Designing a minibinder against a helical face of rubrerythrin

The chemical problem at this site on bacterial rubrerythrin is that nonpolar side chains share a helical surface with acidic, basic and amide groups. Burying nonpolar surface generally helps binding, while taking water away from a charged group costs energy unless the binder supplies a partner. Here a binder has to deal with both side by side.

The target sequence: MRSQQGELDAVLMYQRLAKIVKTEEERAVFVQLAKEEGRHASVFHRYTKEALKPGRAKSYLIAVLYYVLGRNRLYKVIAKGEYDAAVAYEHLISEFPEVQSVKDDEKRHGDIVSALIQK

The starting binder, 70 residues long: DEPSVVGPPDPDDPEGRYRYWIIPMPPRDGRRRYTIFYLRRATGEYEYRVVRAASLADAEAIAREIVAAQ

The two are predicted to dock like this:
């Protein structure tokens, strides 16, 4: 339940980021991450069978934080969120095996967002 | 259109991280482009570069050359 909503909210968040970042490679990354979060939401939907809707609050917040914190600090926050999600999903894998691929993706997302910080 | 590609896990990385991740980009001047994230063995961190390649398969060949040259 909480996991499915979080994945749906992340779709809108990454779509918003893709519109505000300044380089083509950052835009391409966030477009792809939004797609992957949508796939993750579908994995959880198969277990919950609930038709949740993405919330816009996180996408508005992320846009504000982009301008307040700056790119690098925001990306650190995002990467931590991805790593925290990967850790949190571990306990679901025994009952819901498809969550393994979601966990692996969230770990990779954290690594990739972190790499965008480094020059 | 093209999907992203995740490379194999690096057997020498203690965290088992993937050697590379390739993301297709919009073409420029009629040429396809890809962002290649690759794991730098020397630092244990990912770096990236944008390359021109005719296809995802060609971009993956470039990514494999990058990681092999380490």
């Amino acid at each position: 339940m909480r996991s499915q909503q979080g994945e749906l909210d992340a779709v809108l968040m990454y779509q918003r980021l893709a519109k505000i970042v300044k380089t083509e490679e950052e835009r391409a990354v966030f477009v792809q991450l939004a797609k992957e979060e949508g796939r993750h939401a579908s994995v959880f939907h198969r277990y919950t069978k609930e038709a949740l809707k993405p919330g816009r609050a996180k996408s508005y917040l992320i846009a504000v934080l982009y301008y307040v914190l700056g790119r690098n600090r925001l990306y650190k926050v995002i990467a931590k969120g991805e790593y925290d999600a990967a850790v949190a999903y571990e306990h679901l894998i025994s009952e819901f095996p498809e969550v393994q691929s979601v966990k692996d993706d969230e770990k990779r997302h954290g690594d990739i967002v972190s790499a965008l910080i480094q020059k | 259109d093209e999907p992203s590609v995740v490379g194999p896990p690096d057997p020498d990385d203690p965290e088992g991280r993937y050697r590379y991740w390739i993301i297709p980009m919009p073409p420029r001047d009629g040429r396809r482009r890809y962002t290649i994230f690759y794991l730098r063995r020397a630092t244990g961190e990912y770096e990236y570069r944008v390359v021109r390649a005719a296809s995802l398969a060609d971009a993956e060949a470039i990514a494999r050359e990058i990681v092999a040259a380490q």

Every structure and outcome below is computed, so treat the effects as plausible predictions that no experiment has checked.

The binder meets the target with three strands and their neighboring loops. One side of the site runs from target Glu24 to Glu36, the other from target Asp104 to about Leu116. Each step mutates the binder and is compared with the reference, meaning the best design so far.

Step 1 combines Thr35→Leu on strand 2 with Tyr48→Lys on strand 3, and the pair greatly improves predicted affinity. Binder Thr35 only grazes target Glu25, whereas leucine rests against it. Binder Tyr48 lies against target Glu25 and Leu116; lysine keeps the Leu116 contact and forms a salt bridge with Glu25. Lysine plausibly suits this spot because it has a hydrocarbon stem and a charged tip. Binder Ile23 also picks up target Gln32. The credit cannot be divided between the mutations here, and both enter the reference.

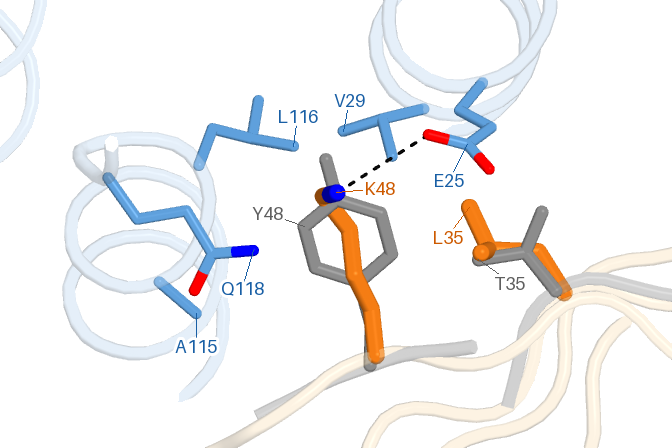
Thr35→Leu and Tyr48→Lys near target Glu25, Val29 and Leu116, with old side chains gray, new ones orange and target residues blue. Throughout, dashed lines are the polar contacts of just the one model drawn; the text follows the consensus of the predictions, so the two can differ.

Step 2, Arg17→Trp in a loop with Tyr46→Phe on strand 3, is a predicted loss for binding. Binder Arg17 brushes target Lys107 and Asp111, while tryptophan brushes only Lys107. Binder Phe46 keeps the tyrosine's contact with target Asp111 and adds Ile112. Removing a positive charge and a hydroxyl near that aspartate may be the cost, but neither mutation is isolated. Both are dropped.

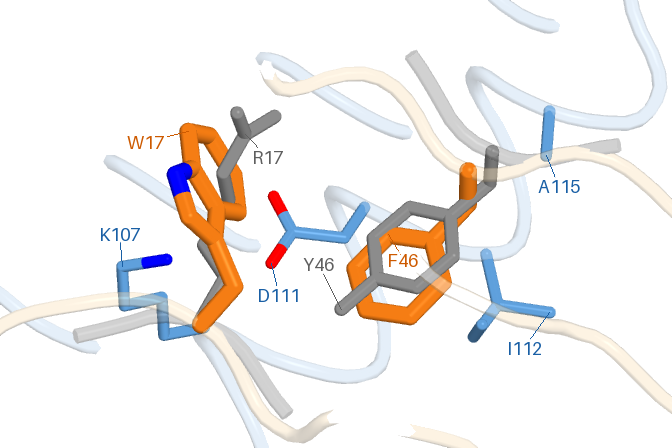
Arg17→Trp and Tyr46→Phe with target Lys107, Asp111, Ile112 and Ala115.

With Leu35→Asn in step 3, the binder's modelled hold loosens sharply. Asparagine still touches target Glu25 and even hydrogen bonds to its backbone, but the binder shifts and its Lys48 loses the salt bridge to Glu25. The new hydrogen bond apparently cannot replace the nonpolar fit of leucine, which stays.

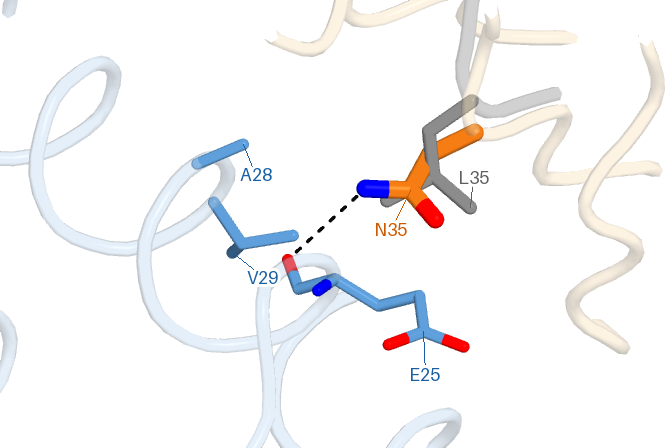
Leu35→Asn with target Glu25, Ala28 and Val29.

Step 4, the loop mutation Ser4→Ile, greatly weakens predicted affinity. Serine touches target Gln32 and hydrogen bonds to it. Isoleucine contacts target Gln32 and Glu36 but has no hydroxyl to offer either. Binder Tyr46 gains target Ala115, while the salt bridge from binder Lys48 disappears. A branched hydrocarbon is probably a poor match for this polar edge, and serine is kept.

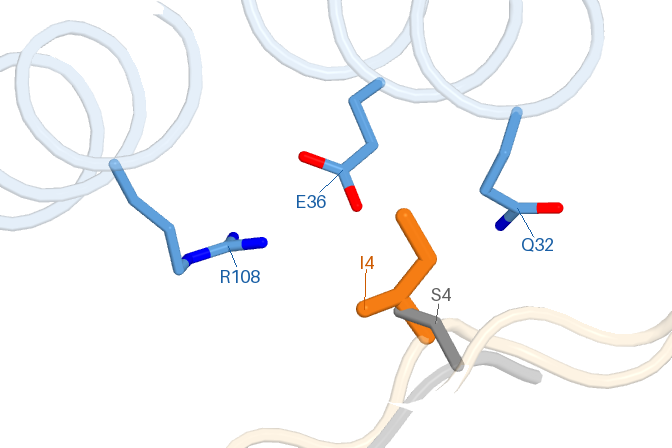
Ser4→Ile with target Gln32, Glu36 and Arg108.

Step 5, Trp21→Leu on strand 1, is roughly binding-neutral in the prediction. Tryptophan spans target Gln32, Leu33, Arg108 and Ile112, whereas leucine touches Asp111 and Ile112 in a shifted pose. Binder Ser4 trades target Gln32 for hydrogen bonds to Glu36, binder Glu2 gains a backbone hydrogen bond to target Gln32, and binder Ile23 leaves target Ala28. The gains and losses may simply cancel. The reference is unchanged.

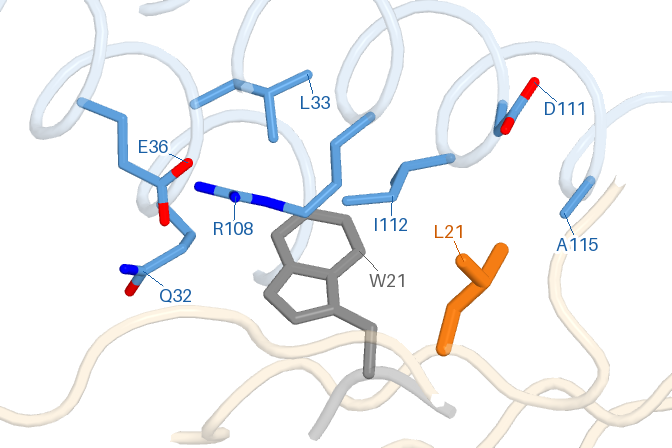
Trp21→Leu with target Gln32, Leu33, Arg108, Asp111 and Ile112.

With Ser4→Ala and the strand 2 mutation Phe37→Leu in step 6, the computed hold becomes much looser. Binder Phe37 covers target Val29, Ile112, Ala115 and Leu116, and leucine retains only Ile112. Alanine still touches target Gln32 but loses the hydrogen bond, and binder Lys48 loses its salt bridge. Uncovering the nonpolar patch looks costly, though this pair alone cannot assign the blame. Neither mutation is kept.

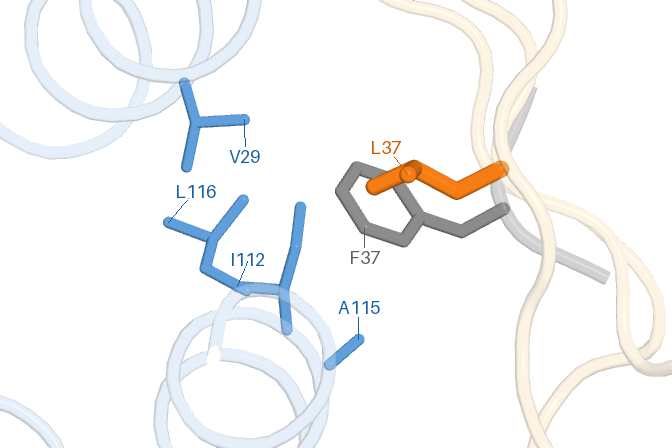
Phe37→Leu with target Val29, Ile112, Ala115 and Leu116.

Step 7, Arg17→Glu, is expected to weaken affinity severely. Arginine makes only glancing contact with target Lys107 and Asp111, and the variant cannot be placed reliably on the target, so there are no new contacts to read. Repulsion from target Asp111 is possible, but that is a guess. Arginine stays.

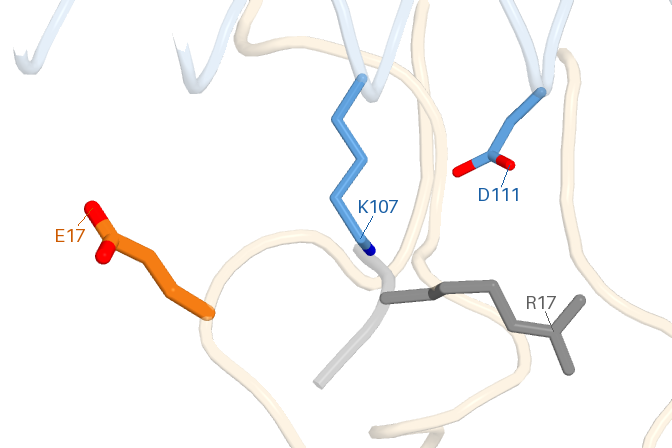
Arg17→Glu, with the variant laid onto the earlier design's pose, beside target Lys107 and Asp111.

Step 8, Arg52→Asn on strand 3, is a predicted gain for binding. Neither side chain makes a persistent contact with the target, so the contacts do not explain the result. Asn52 joins Leu35 and Lys48 in the reference binder.

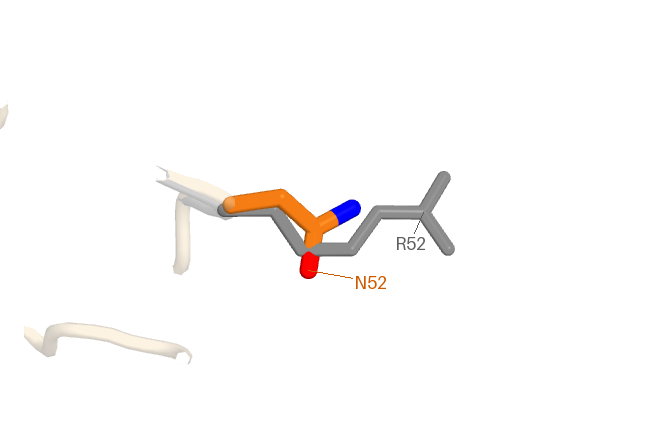
Arg52→Asn, with no target residue close enough to be drawn.

With Ile23→Val on strand 1 in step 9, the modelled hold slackens greatly. Isoleucine reaches target Ala28, Val29 and Gln32, while valine, one carbon smaller, reaches only Ala28. Binder Tyr18 also loses target Arg108. A new hydrogen bond from binder Ser4 to target Glu36 and packing of binder Lys48 against target Glu25 do not compensate. The reach of isoleucine seems to matter, and it is retained.

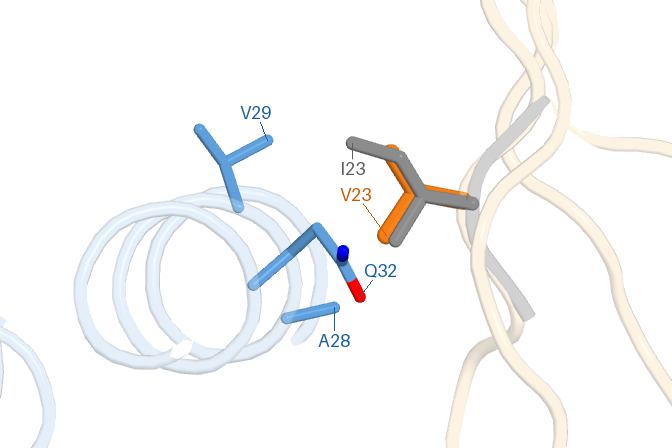
Ile23→Val with target Ala28, Val29 and Gln32.

Step 10, Trp21→Tyr, lowers predicted affinity. In the current reference, tryptophan lies against target Arg108, Asp111 and Ile112. Tyrosine keeps these neighbors and adds a hydrogen bond to Asp111. Meanwhile binder Ser4 switches its hydrogen bond from target Gln32 to Glu36, and binder Tyr46 gains target Ala115. The contacts offer no clear reason for the loss, a warning against judging a design by added hydrogen bonds. The mutation is dropped.

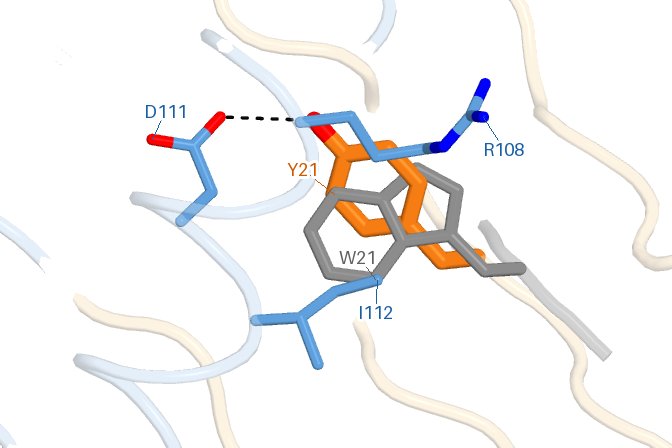
Trp21→Tyr with target Arg108, Asp111 and Ile112.

Step 11, Leu35→Ala, is a large computed loss for binding. Alanine has no lasting contact with target Glu25, binder Val50 also loses that residue, and binder Lys48 now touches it without a salt bridge. Taken with the asparagine result, this suggests that leucine supplies nonpolar bulk that keeps its neighbors arranged around the glutamate. Leucine remains.

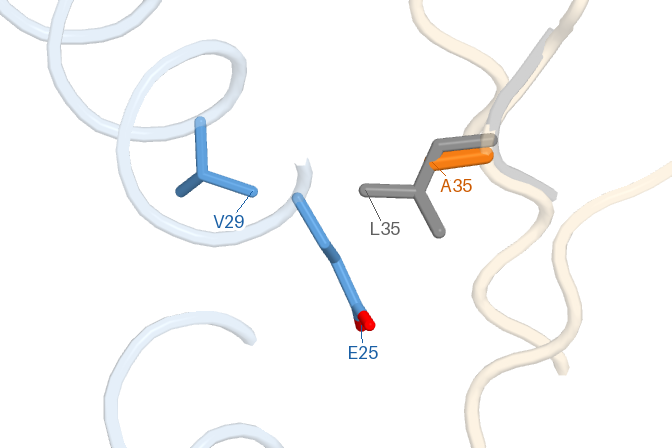
Leu35→Ala with target Glu25 and Val29.

With the loop mutation Met25→Gln in step 12, the predicted hold is far weaker. Binder Met25 lies along target Glu24 and Glu25. Glutamine keeps Glu25 and hydrogen bonds to its backbone, but gives up Glu24. Binder Ile23 also loses target Gln32, and binder Leu35 loses target Glu25. Glutamates have methylene groups that can be covered, and methionine, which is kept, probably does that better than an amide.

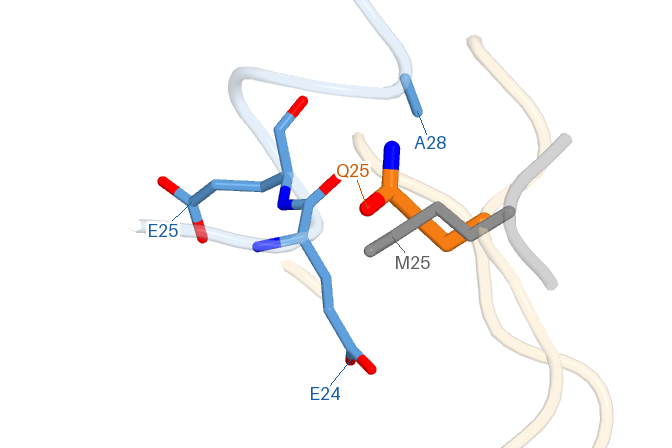
Binder Met25→Gln with target Glu24, Glu25 and Ala28.

Step 13, Phe37→Leu on its own, sharply reduces predicted affinity. Where the ring covers target Val29, Ile112, Ala115 and Leu116, leucine finds no stable contact. The binder moves, and its Lys48 salt bridge breaks. This mutation is therefore enough for a large loss like that of step 6, which leaves the effect of Ser4→Ala unknown. The ring likely anchors the pose, and it stays.

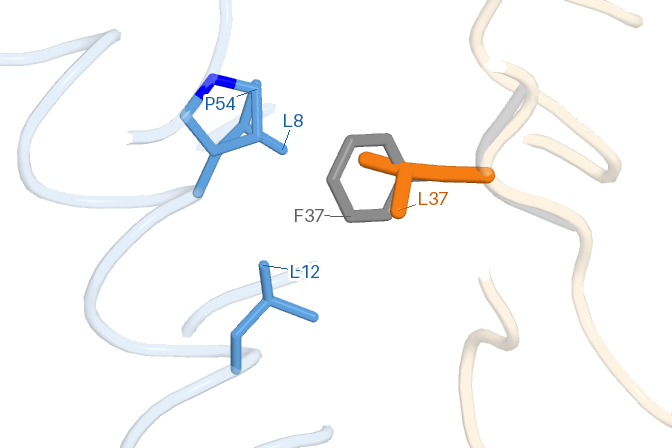
Phe37→Leu, with the old binder laid onto the new pose, near target Leu8, Leu12 and Pro54.

Step 14, Trp21→Leu with the loop mutation Arg28→Asp, is a modelled loss for binding. Leucine keeps only target Ile112, and aspartate gives up the arginine's salt bridge to target Glu24. The pose shifts, binder Glu2 and Ser4 rearrange as in step 5, and binder Tyr18 leaves target Arg108. Since Trp21→Leu is about neutral on the earlier reference, suspicion falls on placing an acid near Glu24, although that change is not tested alone. Both are discarded.

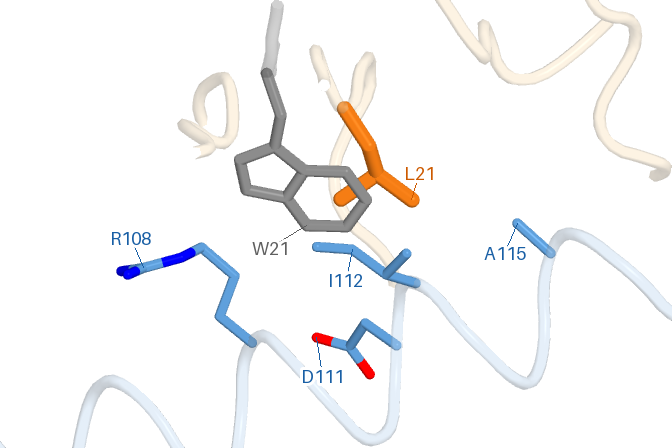
Trp21→Leu with target Arg108, Asp111, Ile112 and Ala115.

With Arg28→Tyr in step 15, the predicted hold is essentially unchanged. The salt bridge to target Glu24 goes, and tyrosine makes no consistent contact in its place. That bridge seems dispensable, perhaps because binder Arg33 can pair with the same glutamate, so its loss alone is unlikely to explain step 14. The reference keeps arginine.

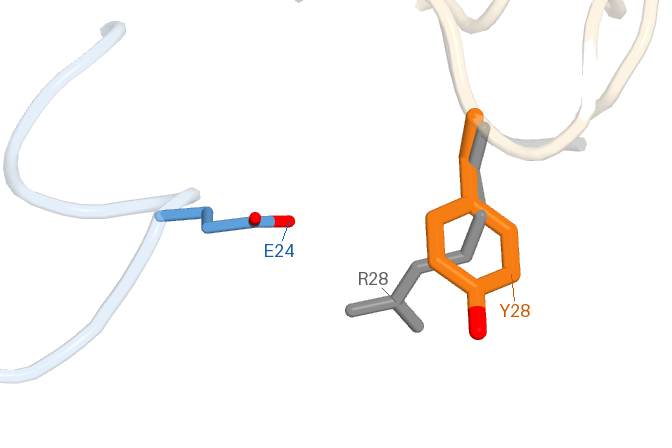
Arg28→Tyr with target Glu24.

Step 16, Trp21→Thr, improves predicted affinity. In place of the ring's packing against target Arg108, Asp111 and Ile112, threonine hydrogen bonds to Arg108 and still touches Ile112. Binder Tyr18 gains target Asp104 and binder Tyr46 gains target Ile112, although binder Ser4 loses its hydrogen bond to target Gln32. Threonine is well suited to strands, and its small size may let the neighboring tyrosines settle closer. Thr21 enters the reference.

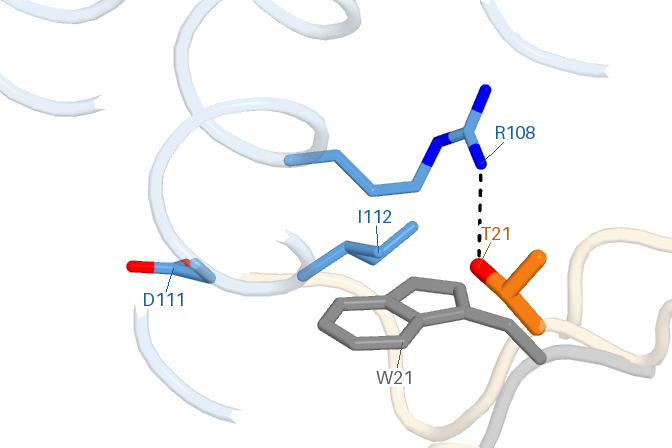
Trp21→Thr with target Arg108, Asp111 and Ile112.

Step 17, Pro24→Asn on strand 1, is an expected loss for binding. Both residues only skim target Ala28, but binder Tyr46 loses target Ile112. The local contacts explain little; proline may help by restraining the backbone between binder Ile23 and Met25. It is kept.

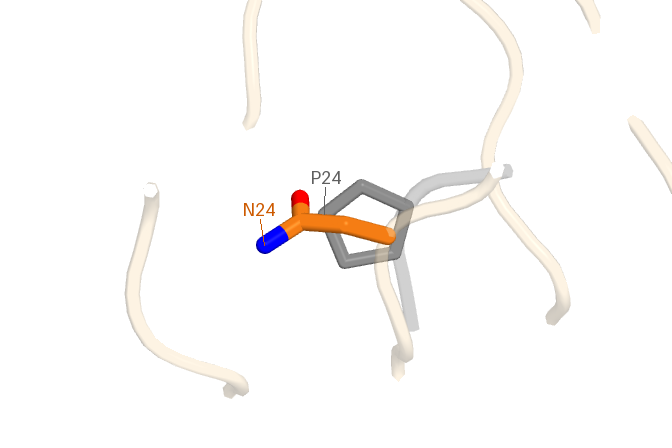
Pro24→Asn, with no target residue near enough to be drawn.

With Ile23→Phe in step 18, the computed hold loosens. The ring keeps target Val29 and Gln32, loses Ala28, and extends to Leu33 and Ile112. Binder Ser4 and Arg17 gain contacts with target Glu36 and Asp111 respectively, but binder Tyr18 and Tyr46 lose those acquired in step 16. With valine apparently too short and phenylalanine perhaps too bulky, isoleucine stays.

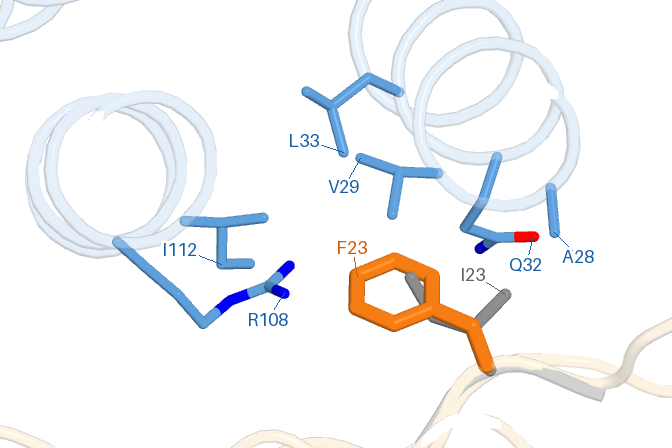
Ile23→Phe with target Ala28, Val29, Gln32, Leu33 and Ile112.

Step 19, the loop mutation Pro26→Met, leaves predicted affinity about as it is. Proline grazes target Glu24, and methionine makes no sustained contact. Binder Tyr46 again loses target Ile112, so that contact alone probably does not account for the losses in steps 17 and 18. The mutation is not carried forward.

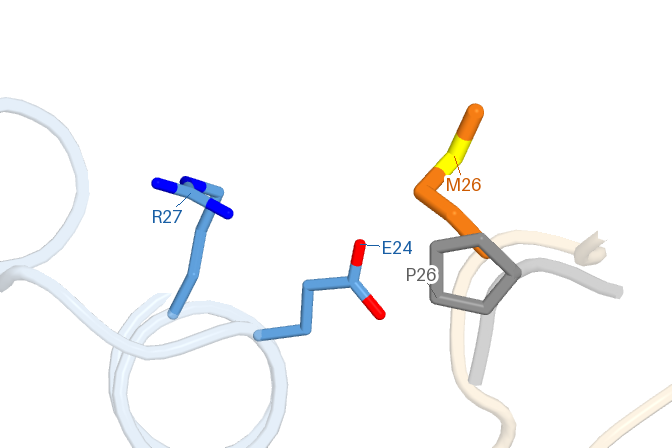
Pro26→Met with target Glu24 and Arg27.

The best design overall is the reference from step 16, carrying Trp21→Thr, Thr35→Leu, Tyr48→Lys and Arg52→Asn. It is predicted to bind far better than the starting binder, and its interface is modelled with confidence.

Its sequence: DEPSVVGPPDPDDPEGRYRYTIIPMPPRDGRRRYLIFYLRRATGEYEKRVVNAASLADAEAIAREIVAAQ

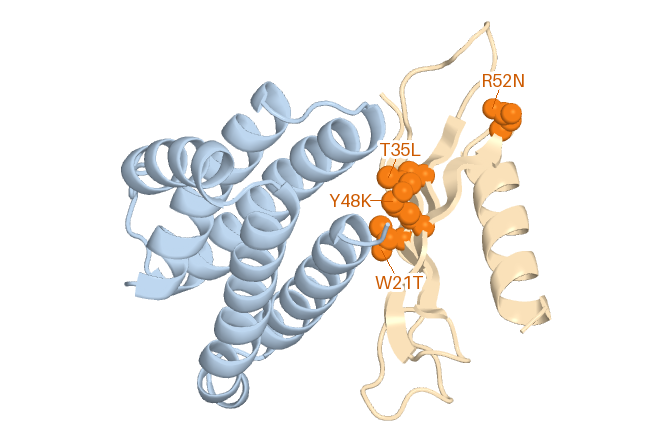
The whole final complex, with the target pale blue, the binder pale orange and the side chains that differ from the start as orange spheres.

The predictions favor a closely fitted nonpolar center. That means binder Phe37 over target Val29, Ile112, Ala115 and Leu116, and binder Ile23 against target Ala28, Val29 and Gln32. At target Glu24 and Glu25, they favor nonpolar cover from binder Met25 and Leu35, with binder Lys48 supplying a countercharge to Glu25. That salt bridge disappears in several of the largest predicted losses, though the lysine is never tested alone. On the polar side, the preferred residues are small and carry a hydroxyl: binder Thr21 by target Arg108 and binder Ser4 by target Gln32. Asparagine is favored over arginine at binder position 52 for no visible reason, while positions 26 and 28 tolerate methionine and tyrosine respectively.

On the binder, the predictions argue against shrinking positions 23, 35 or 37, putting an aromatic ring at 21 or 23, and placing a bulky hydrocarbon at 4. They also disfavor asparagine in place of Pro24 and an acid at 17, and possibly at 28. Finally, avoid trading the nonpolar side chains at 25 or 35 for amides, since both swaps gain a hydrogen bond and still lose a great deal of predicted affinity.